Interviewer: The target is a YbaB/EbfC family DNA-binding protein from Mycobacteriaceae: MSDHTSKFGAAWNDDDCEVDNGVVPQYSDSDEVIDGEVETLLVTVSNPADTVSATALLNGRIMTVDLARAVTSWSEAHLAEEIVVIATLARKQALAAQHSFTAAFMQQLGHDPAATRGLLERELGLPSPSDVLAEKAHIFATRYQDDH

The starting design is a 71-residue minibinder: PVVLEESEDGYRITLGEESPEEQAEAMIEEAEKAKSPRAFIALIAVAIALGLLESPKRRERIEKLYKRKLQ

Computed backbone of the complex, before any changes:
Amino acid sequence: MSDHTSKFGAAWNDDDCEVDNGVVPQYSDSDEVIDGEVETLLVTVSNPADTVSATALLNGRIMTVDLARAVTSWSEAHLAEEIVVIATLARKQALAAQHSFTAAFMQQLGHDPAATRGLLERELGLPSPSDVLAEKAHIFATRYQDDH
Amino acid sequence: PVVLEESEDGYRITLGEESPEEQAEAMIEEAEKAKSPRAFIALIAVAIALGLLESPKRRERIEKLYKRKLQ
Repeated sequence: MSDHTSKFGAAWNDDDCEVDNGVVPQYSDSDEVIDGEVETLLVTVSNPADTVSATALLNGRIMTVDLARAVTSWSEAHLAEEIVVIATLARKQALAAQHSFTAAFMQQLGHDPAATRGLLERELGLPSPSDVLAEKAHIFATRYQDDH
Repeated sequence: PVVLEESEDGYRITLGEESPEEQAEAMIEEAEKAKSPRAFIALIAVAIALGLLESPKRRERIEKLYKRKLQ
């Protein structure tokens, strides 16, 4: 259990223990959606009912929105609100993945991790991966608590 | 370019890598071509969600289209 603490820059592992394998690795290790030979990496977020899905490029732009047939019975306002929630999370998660990749690259170049994180968040607008994971978990818990 | 694909499974809206302003114009053009009220609503909901209709001119165009499509 505690024996893999040193691998992920041990100083940070305990603050993001839930995010380390479920979020970031799926960009690289899945290999079906994220491919190192493709110049574009993608992040997809879906609501629990899988009626709304949004896929974003790592620059945060939405590439696709998929809507299940069931949304045709929703009000316009309900559909728009759900799309906003899911698309915003897809954008933030994609930007957080960009944050992780850039931070890892900068660390390999010898840059200070704390200074790098500050630059990415303040100057480039790349949200931290832990903050985005927490926001997603909060939104899902408050918005969809009966869908589990 | 913005593409709407309607199928038995639902809708897929695909956005190109153009600038936000080019995407907004393409979104409105695709909405003008929508063949069903539900396809139009899906496109407009996506455009609203992505902030592509923050321009007053685009909002006016969409409101006119909305009246035509959903009356």

How does it sit?

Designer: All structures and binding effects here come from prediction, not measurement. The binder's second strand, Tyr11 to Leu15, pairs backbone to backbone with the target strand from Met63 to Leu67. The flanking binder loops hydrogen-bond to target Arg69 at one end and Arg61 at the other. The binder's second helix lies against the target helix running from Glu76 to Val84.

Interviewer: Is a candidate with Arg12→Tyr predicted to bind more weakly than the starting design, or more strongly?

Designer: Far more weakly, by prediction. Arg12, on the binder's pairing strand, lies against target Asp66 and forms a salt bridge with it. With tyrosine, no reliable binding arrangement emerges. A neutral ring cannot supply that charge pairing, which probably explains the loss.

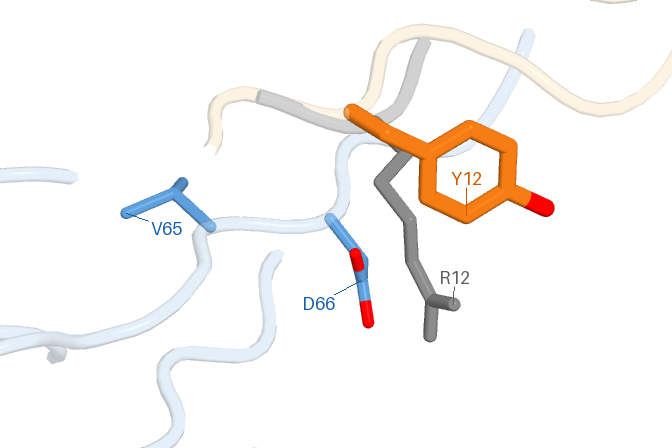
Arg12→Tyr beside target Val65 and Asp66, with the old side chain gray, the new one orange and target residues blue. The close-ups each come from a single predicted structure, whose polar contacts are dashed; a bond that most other predictions lack is treated as absent in the text.

Interviewer: Does Ile41→Arg do anything to predicted binding?

Designer: Yes, it greatly strengthens predicted binding and becomes the running best. In the binder's second helix, Ile41 only rests against target Glu76. Arginine keeps that contact, adds a salt bridge to it and hydrogen-bonds to the backbone of target Trp74. A long, positive side chain seems to suit this acidic spot, even though binder Arg38 loses its hydrogen bond to target Thr72 and comes near the like-charged Arg69.

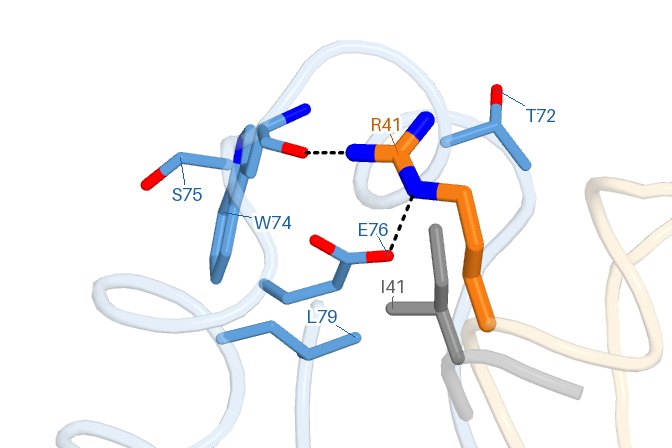
Ile41→Arg with target Thr72, Trp74, Ser75, Glu76 and Leu79.

Interviewer: What is the expected effect of Ala49→Glu?

Designer: It is expected to diminish binding sharply. Ala49, further along the same binder helix, nestles against target Ala80, Ile83 and Val84. With glutamate, the complex has no convincing placement. Burying a larger, charged group in that greasy patch is probably too costly.

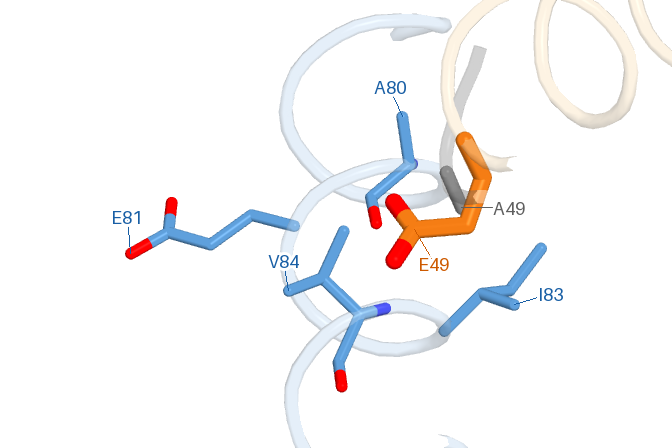
Ala49→Glu, laid onto the earlier design's pose, with target Ala80, Glu81, Ile83 and Val84.

Interviewer: Is Ala49→Leu likely to hurt the interaction?

Designer: Yes, it is predicted to hurt a great deal. Leucine gives up alanine's contacts and touches target Ile62 and Ala87 instead, while binder Ile48 leaves target Ala80. Since both a charged and a nonpolar replacement fare badly, I infer that size matters here: alanine lets the helices sit close.

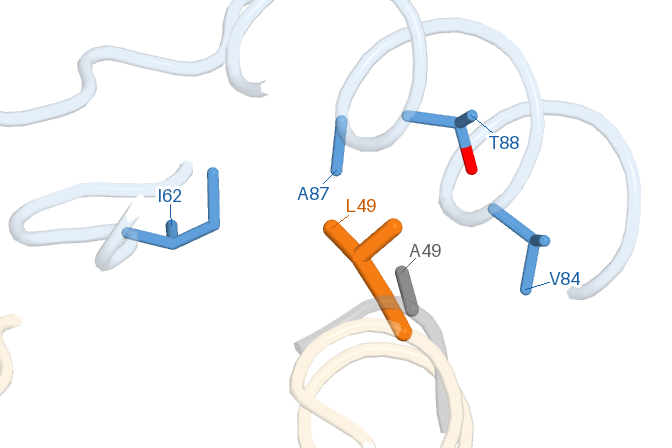
Ala49→Leu, with the old binder laid onto the new pose, near target Ile62, Val84, Ala87 and Thr88.

Interviewer: By your best estimate, does Gly10→Phe strengthen, weaken or preserve binding?

Designer: It weakens it, by this estimate. Gly10, in the loop before the binder's pairing strand, only grazes target Leu67 to Arg69. The ring adds no firm contact, and binder Ala45 loses touch with target Ala80. The turn may need glycine's flexibility.

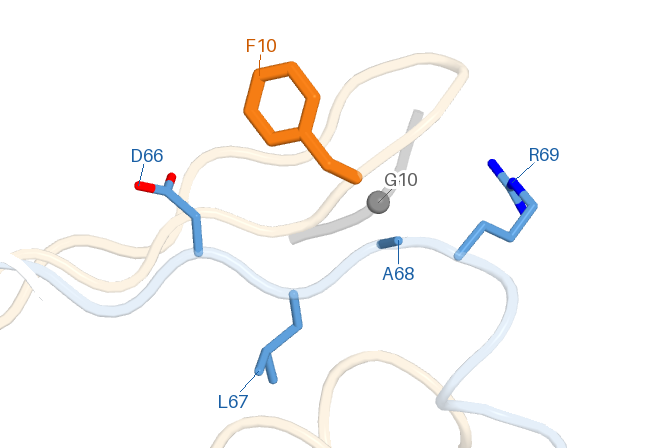
Gly10→Phe near target Asp66, Leu67, Ala68 and Arg69.

Interviewer: Are Glu17→Pro and Ala47→Gly together expected to strengthen binding?

Designer: Yes, that is the prediction, and both carry forward in the running best. Proline keeps the binder loop's backbone hydrogen bond to target Arg61. Position 47, in the second helix, has no lasting target contact either way, and binder Leu15 slips off target Ile62. These contacts don't explain the gain. Proline might stiffen the loop, but neither swap can be credited alone.

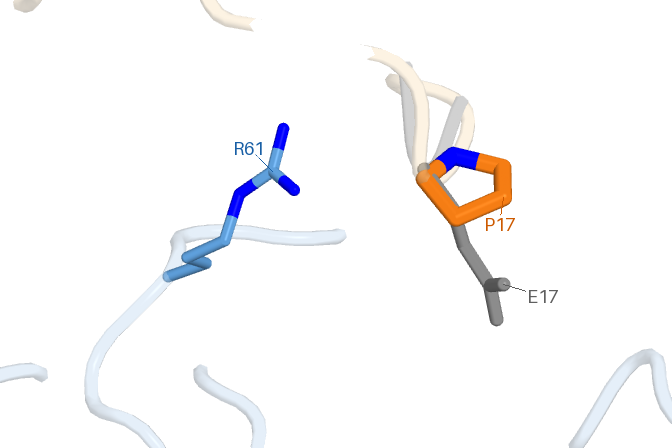
Glu17→Pro beside target Arg61.

Interviewer: Is a candidate with Leu15→Tyr and Gln23→Met expected to bind more weakly than the running best, or more strongly?

Designer: Much more weakly, as modelled. Leu15 ends the binder's pairing strand, bonded by its backbone to target Met63, and Gln23 in the first helix hydrogen-bonds to target Arg61. After the swaps, no dependable complex is predicted. Tyrosine may crowd the strand's end, and methionine lacks glutamine's amide, but their effects can't be separated.

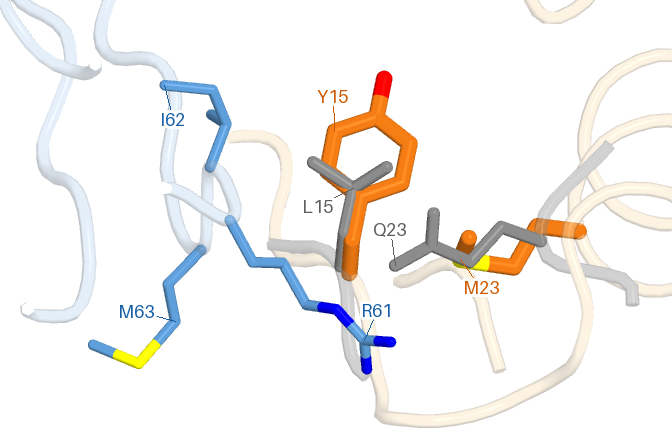
Leu15→Tyr and Gln23→Met with target Arg61, Ile62 and Met63.

Interviewer: Does Tyr11→Phe do anything to modelled binding?

Designer: Not really; it is predicted to be about neutral, so tyrosine stays. Phenylalanine keeps the strand's backbone pairing with target Leu67 and the packing against Leu67 and Thr72. Only a hydrogen bond to target Arg69 goes, suggesting that the hydroxyl contributes little.

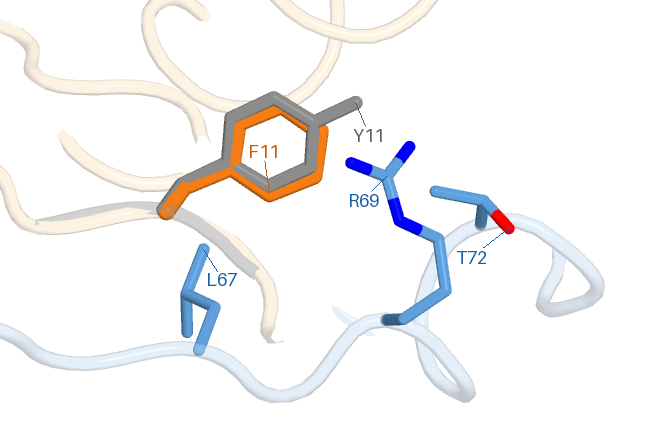
Tyr11→Phe with target Leu67, Arg69 and Thr72.

Interviewer: In short, what should Glu18→Ala do?

Designer: It is expected to diminish binding. This binder loop position keeps its backbone hydrogen bond to target Arg61, but neighboring Pro17 loses its own, while binder Glu8 gains one to target Arg69. Glutamate's negative charge may help hold the loop near Arg61, even without a salt bridge.

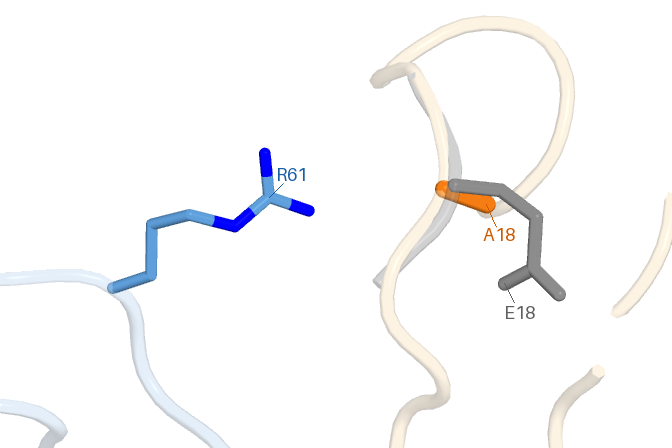
Glu18→Ala, with the old binder laid onto the new pose, beside target Arg61.

Interviewer: Are Ile13→Trp and Ser19→Trp likely to hurt the interaction?

Designer: Yes, the predicted damage is severe. Ile13, midway along the binder's strand, pairs with the backbone of target Val65, while loop residue Ser19 just brushes target Arg61. With both tryptophans, the binder finds no trustworthy position. A bulky ring could disrupt the strand pairing, though either swap may be responsible.

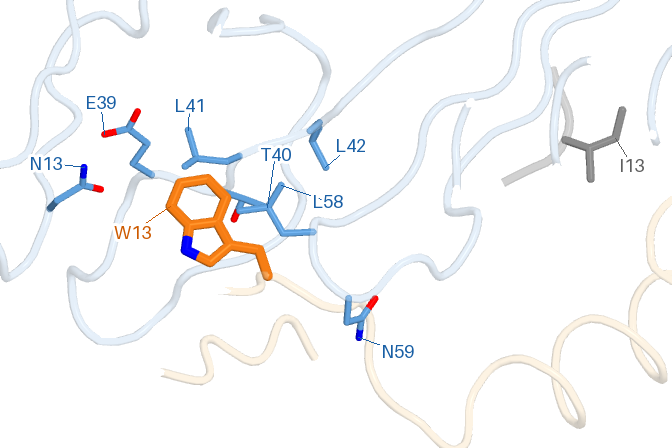
Ile13→Trp, laid onto the earlier design's pose, with target Asn13, Glu39, Thr40, Leu41, Leu42, Leu58 and Asn59.

Interviewer: What is your estimate for Glu8→Gln: does it strengthen, weaken or preserve binding?

Designer: It roughly preserves it, by this estimate, and isn't kept. Glu8, in the binder's first loop, hardly meets target Arg69, whereas glutamine makes a backbone hydrogen bond to it. That bond needs no particular side chain, and the charge here seems to matter little.

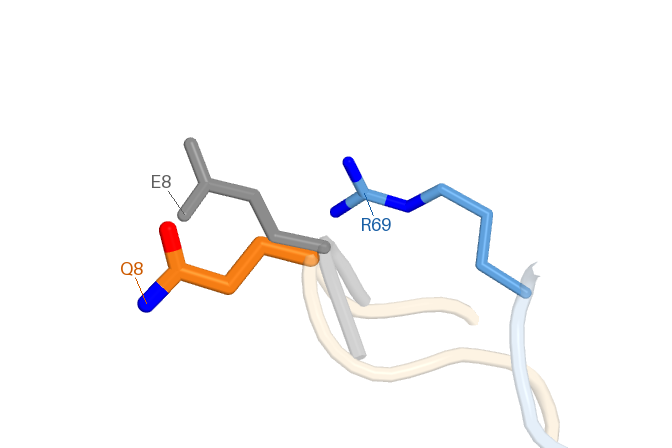
Glu8→Gln beside target Arg69.

Interviewer: Is the pair Ser7→Glu and Thr14→Leu expected to strengthen binding?

Designer: No, it is predicted to weaken it. Binder loop position 7 keeps its backbone bond to target Arg69 without gaining a salt bridge. On the strand, leucine packs against target Thr64, which threonine only skims, and binder Ile13 and Leu15 gain packing too. The added contacts don't account for the decline. Threonine's preference for strands might matter, but neither swap is isolated.

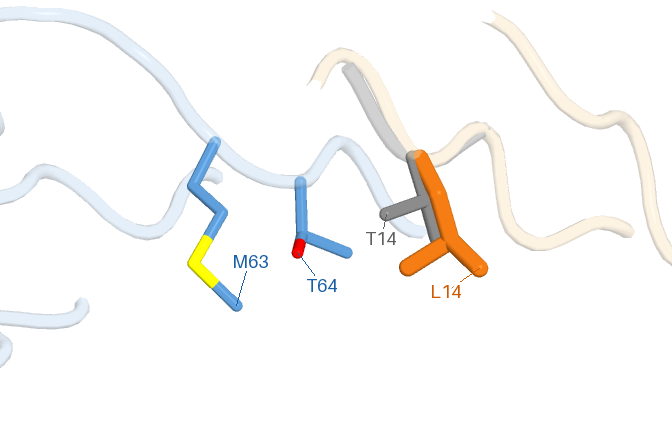
Thr14→Leu with target Met63 and Thr64.

Interviewer: Is a candidate with Gln23→Asn and Lys69→Leu predicted to bind more weakly than the running best, or more strongly?

Designer: More strongly, by prediction, and this candidate becomes the running best. The shorter asparagine gives up the hydrogen bond to target Arg61, and binder position 69, in the third helix, has no steady target contact before or after. Binder Glu8 and Gly16 gain backbone bonds to target Arg69 and Arg61 respectively, while binder Tyr66 leaves target Glu76 and Ala45 leaves target Ala80. Better-seated loops might be the reason, but I can't assign that to either swap.

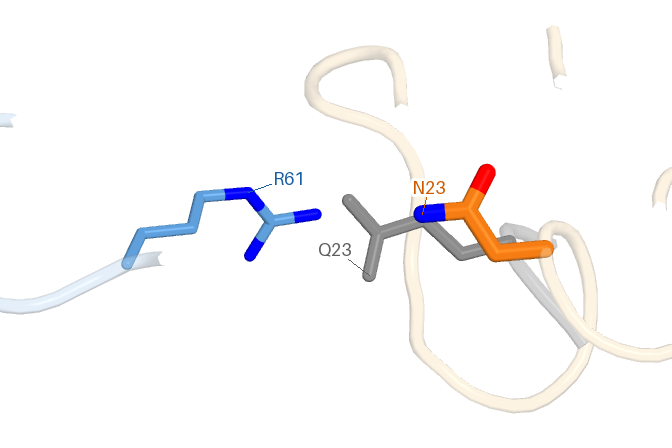
Gln23→Asn beside target Arg61.

Interviewer: Do Asp9→Tyr and Glu18→Gln do anything to computed binding?

Designer: Yes, they greatly weaken it in the prediction. Both binder loop positions keep their backbone bonds, 9 to target Arg69 and 18 to target Arg61. However, Glu8 and Gly16 lose theirs, although the second helix gains some packing. Each swap removes a negative charge near a target arginine. That fits the Glu18→Ala result, without showing which matters more.

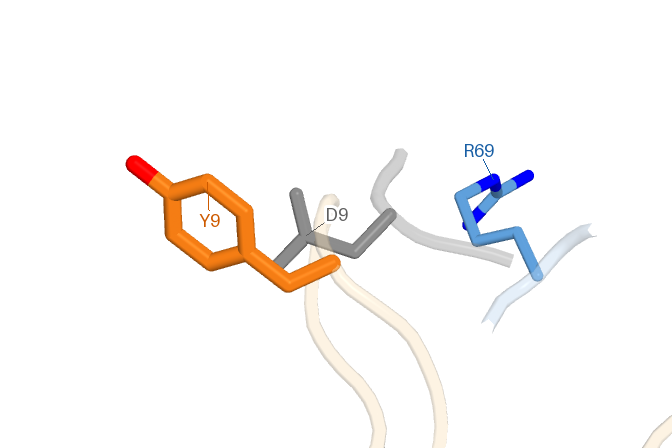
Asp9→Tyr beside target Arg69.

Interviewer: What effect do you expect from Leu15→Gly with Pro17→Ile?

Designer: I expect much diminished binding. The binder's backbone bonds to target Met63 and Arg61 survive, and Arg41 even gains one to target Thr72, so the contacts offer little explanation. Adding glycine while removing proline may leave the strand's end and its loop too floppy.

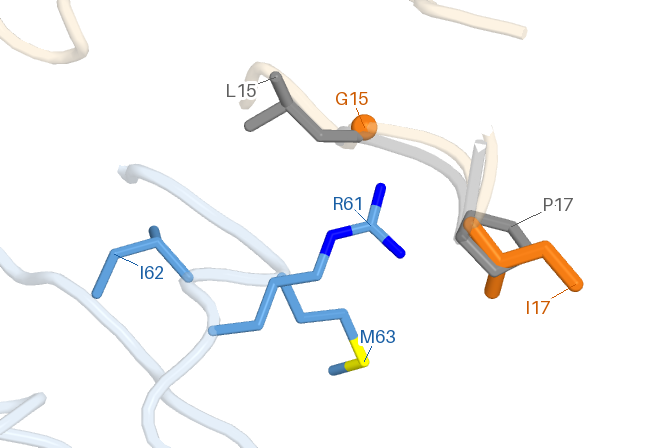
Leu15→Gly and Pro17→Ile with target Arg61, Ile62 and Met63.

Interviewer: Is Val46→Met likely to hurt the interaction?

Designer: Yes, it is expected to hurt badly. Val46, in the binder's second helix, packs against target Val65. Methionine does too, but binder Leu50 loses contact with target Ile62. The longer side chain may prop the helix away from the target.

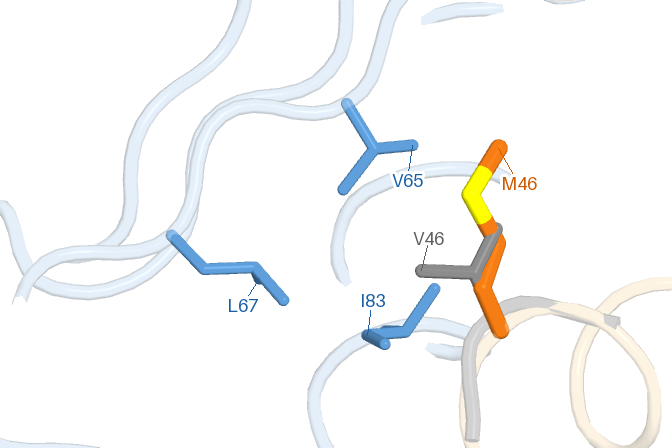
Val46→Met with target Val65, Leu67 and Ile83.

Interviewer: Which design comes out best overall?

Designer: The one carrying Ile41→Arg, Glu17→Pro, Ala47→Gly, Gln23→Asn and Lys69→Leu. It is predicted to bind far better than the start, with a confidently modelled interface.

Its sequence is: PVVLEESEDGYRITLGPESPEENAEAMIEEAEKAKSPRAFRALIAVGIALGLLESPKRRERIEKLYKRLLQ

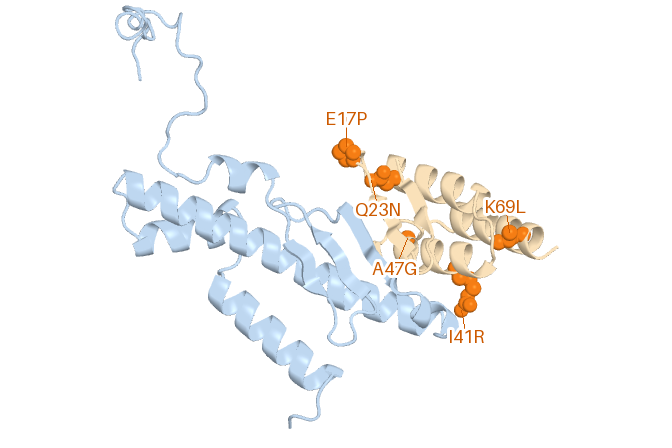
The final complex, with the target pale blue, the binder pale orange and side chains that differ from the start as orange spheres.

Interviewer: So what does this target want from a binder?

Designer: The predictions favor a strand paired along target Met63 to Leu67, with tyrosine or phenylalanine at binder position 11, and Ile13 and Leu15 retained. They favor positive side chains facing the target's acids: Arg12 at Asp66 and Arg41 at Glu76. The loops should offer their backbones to target Arg61 and Arg69, keeping Gly10, Glu18 and probably Asp9 and Pro17. The helix needs compact nonpolar residues, with Val46 against target Val65 and Ala49 against Ala80, Ile83 and Val84. Avoid bulk or charge at position 49, a longer side chain at 46, a large ring at 10, and losing the salt bridge at 12.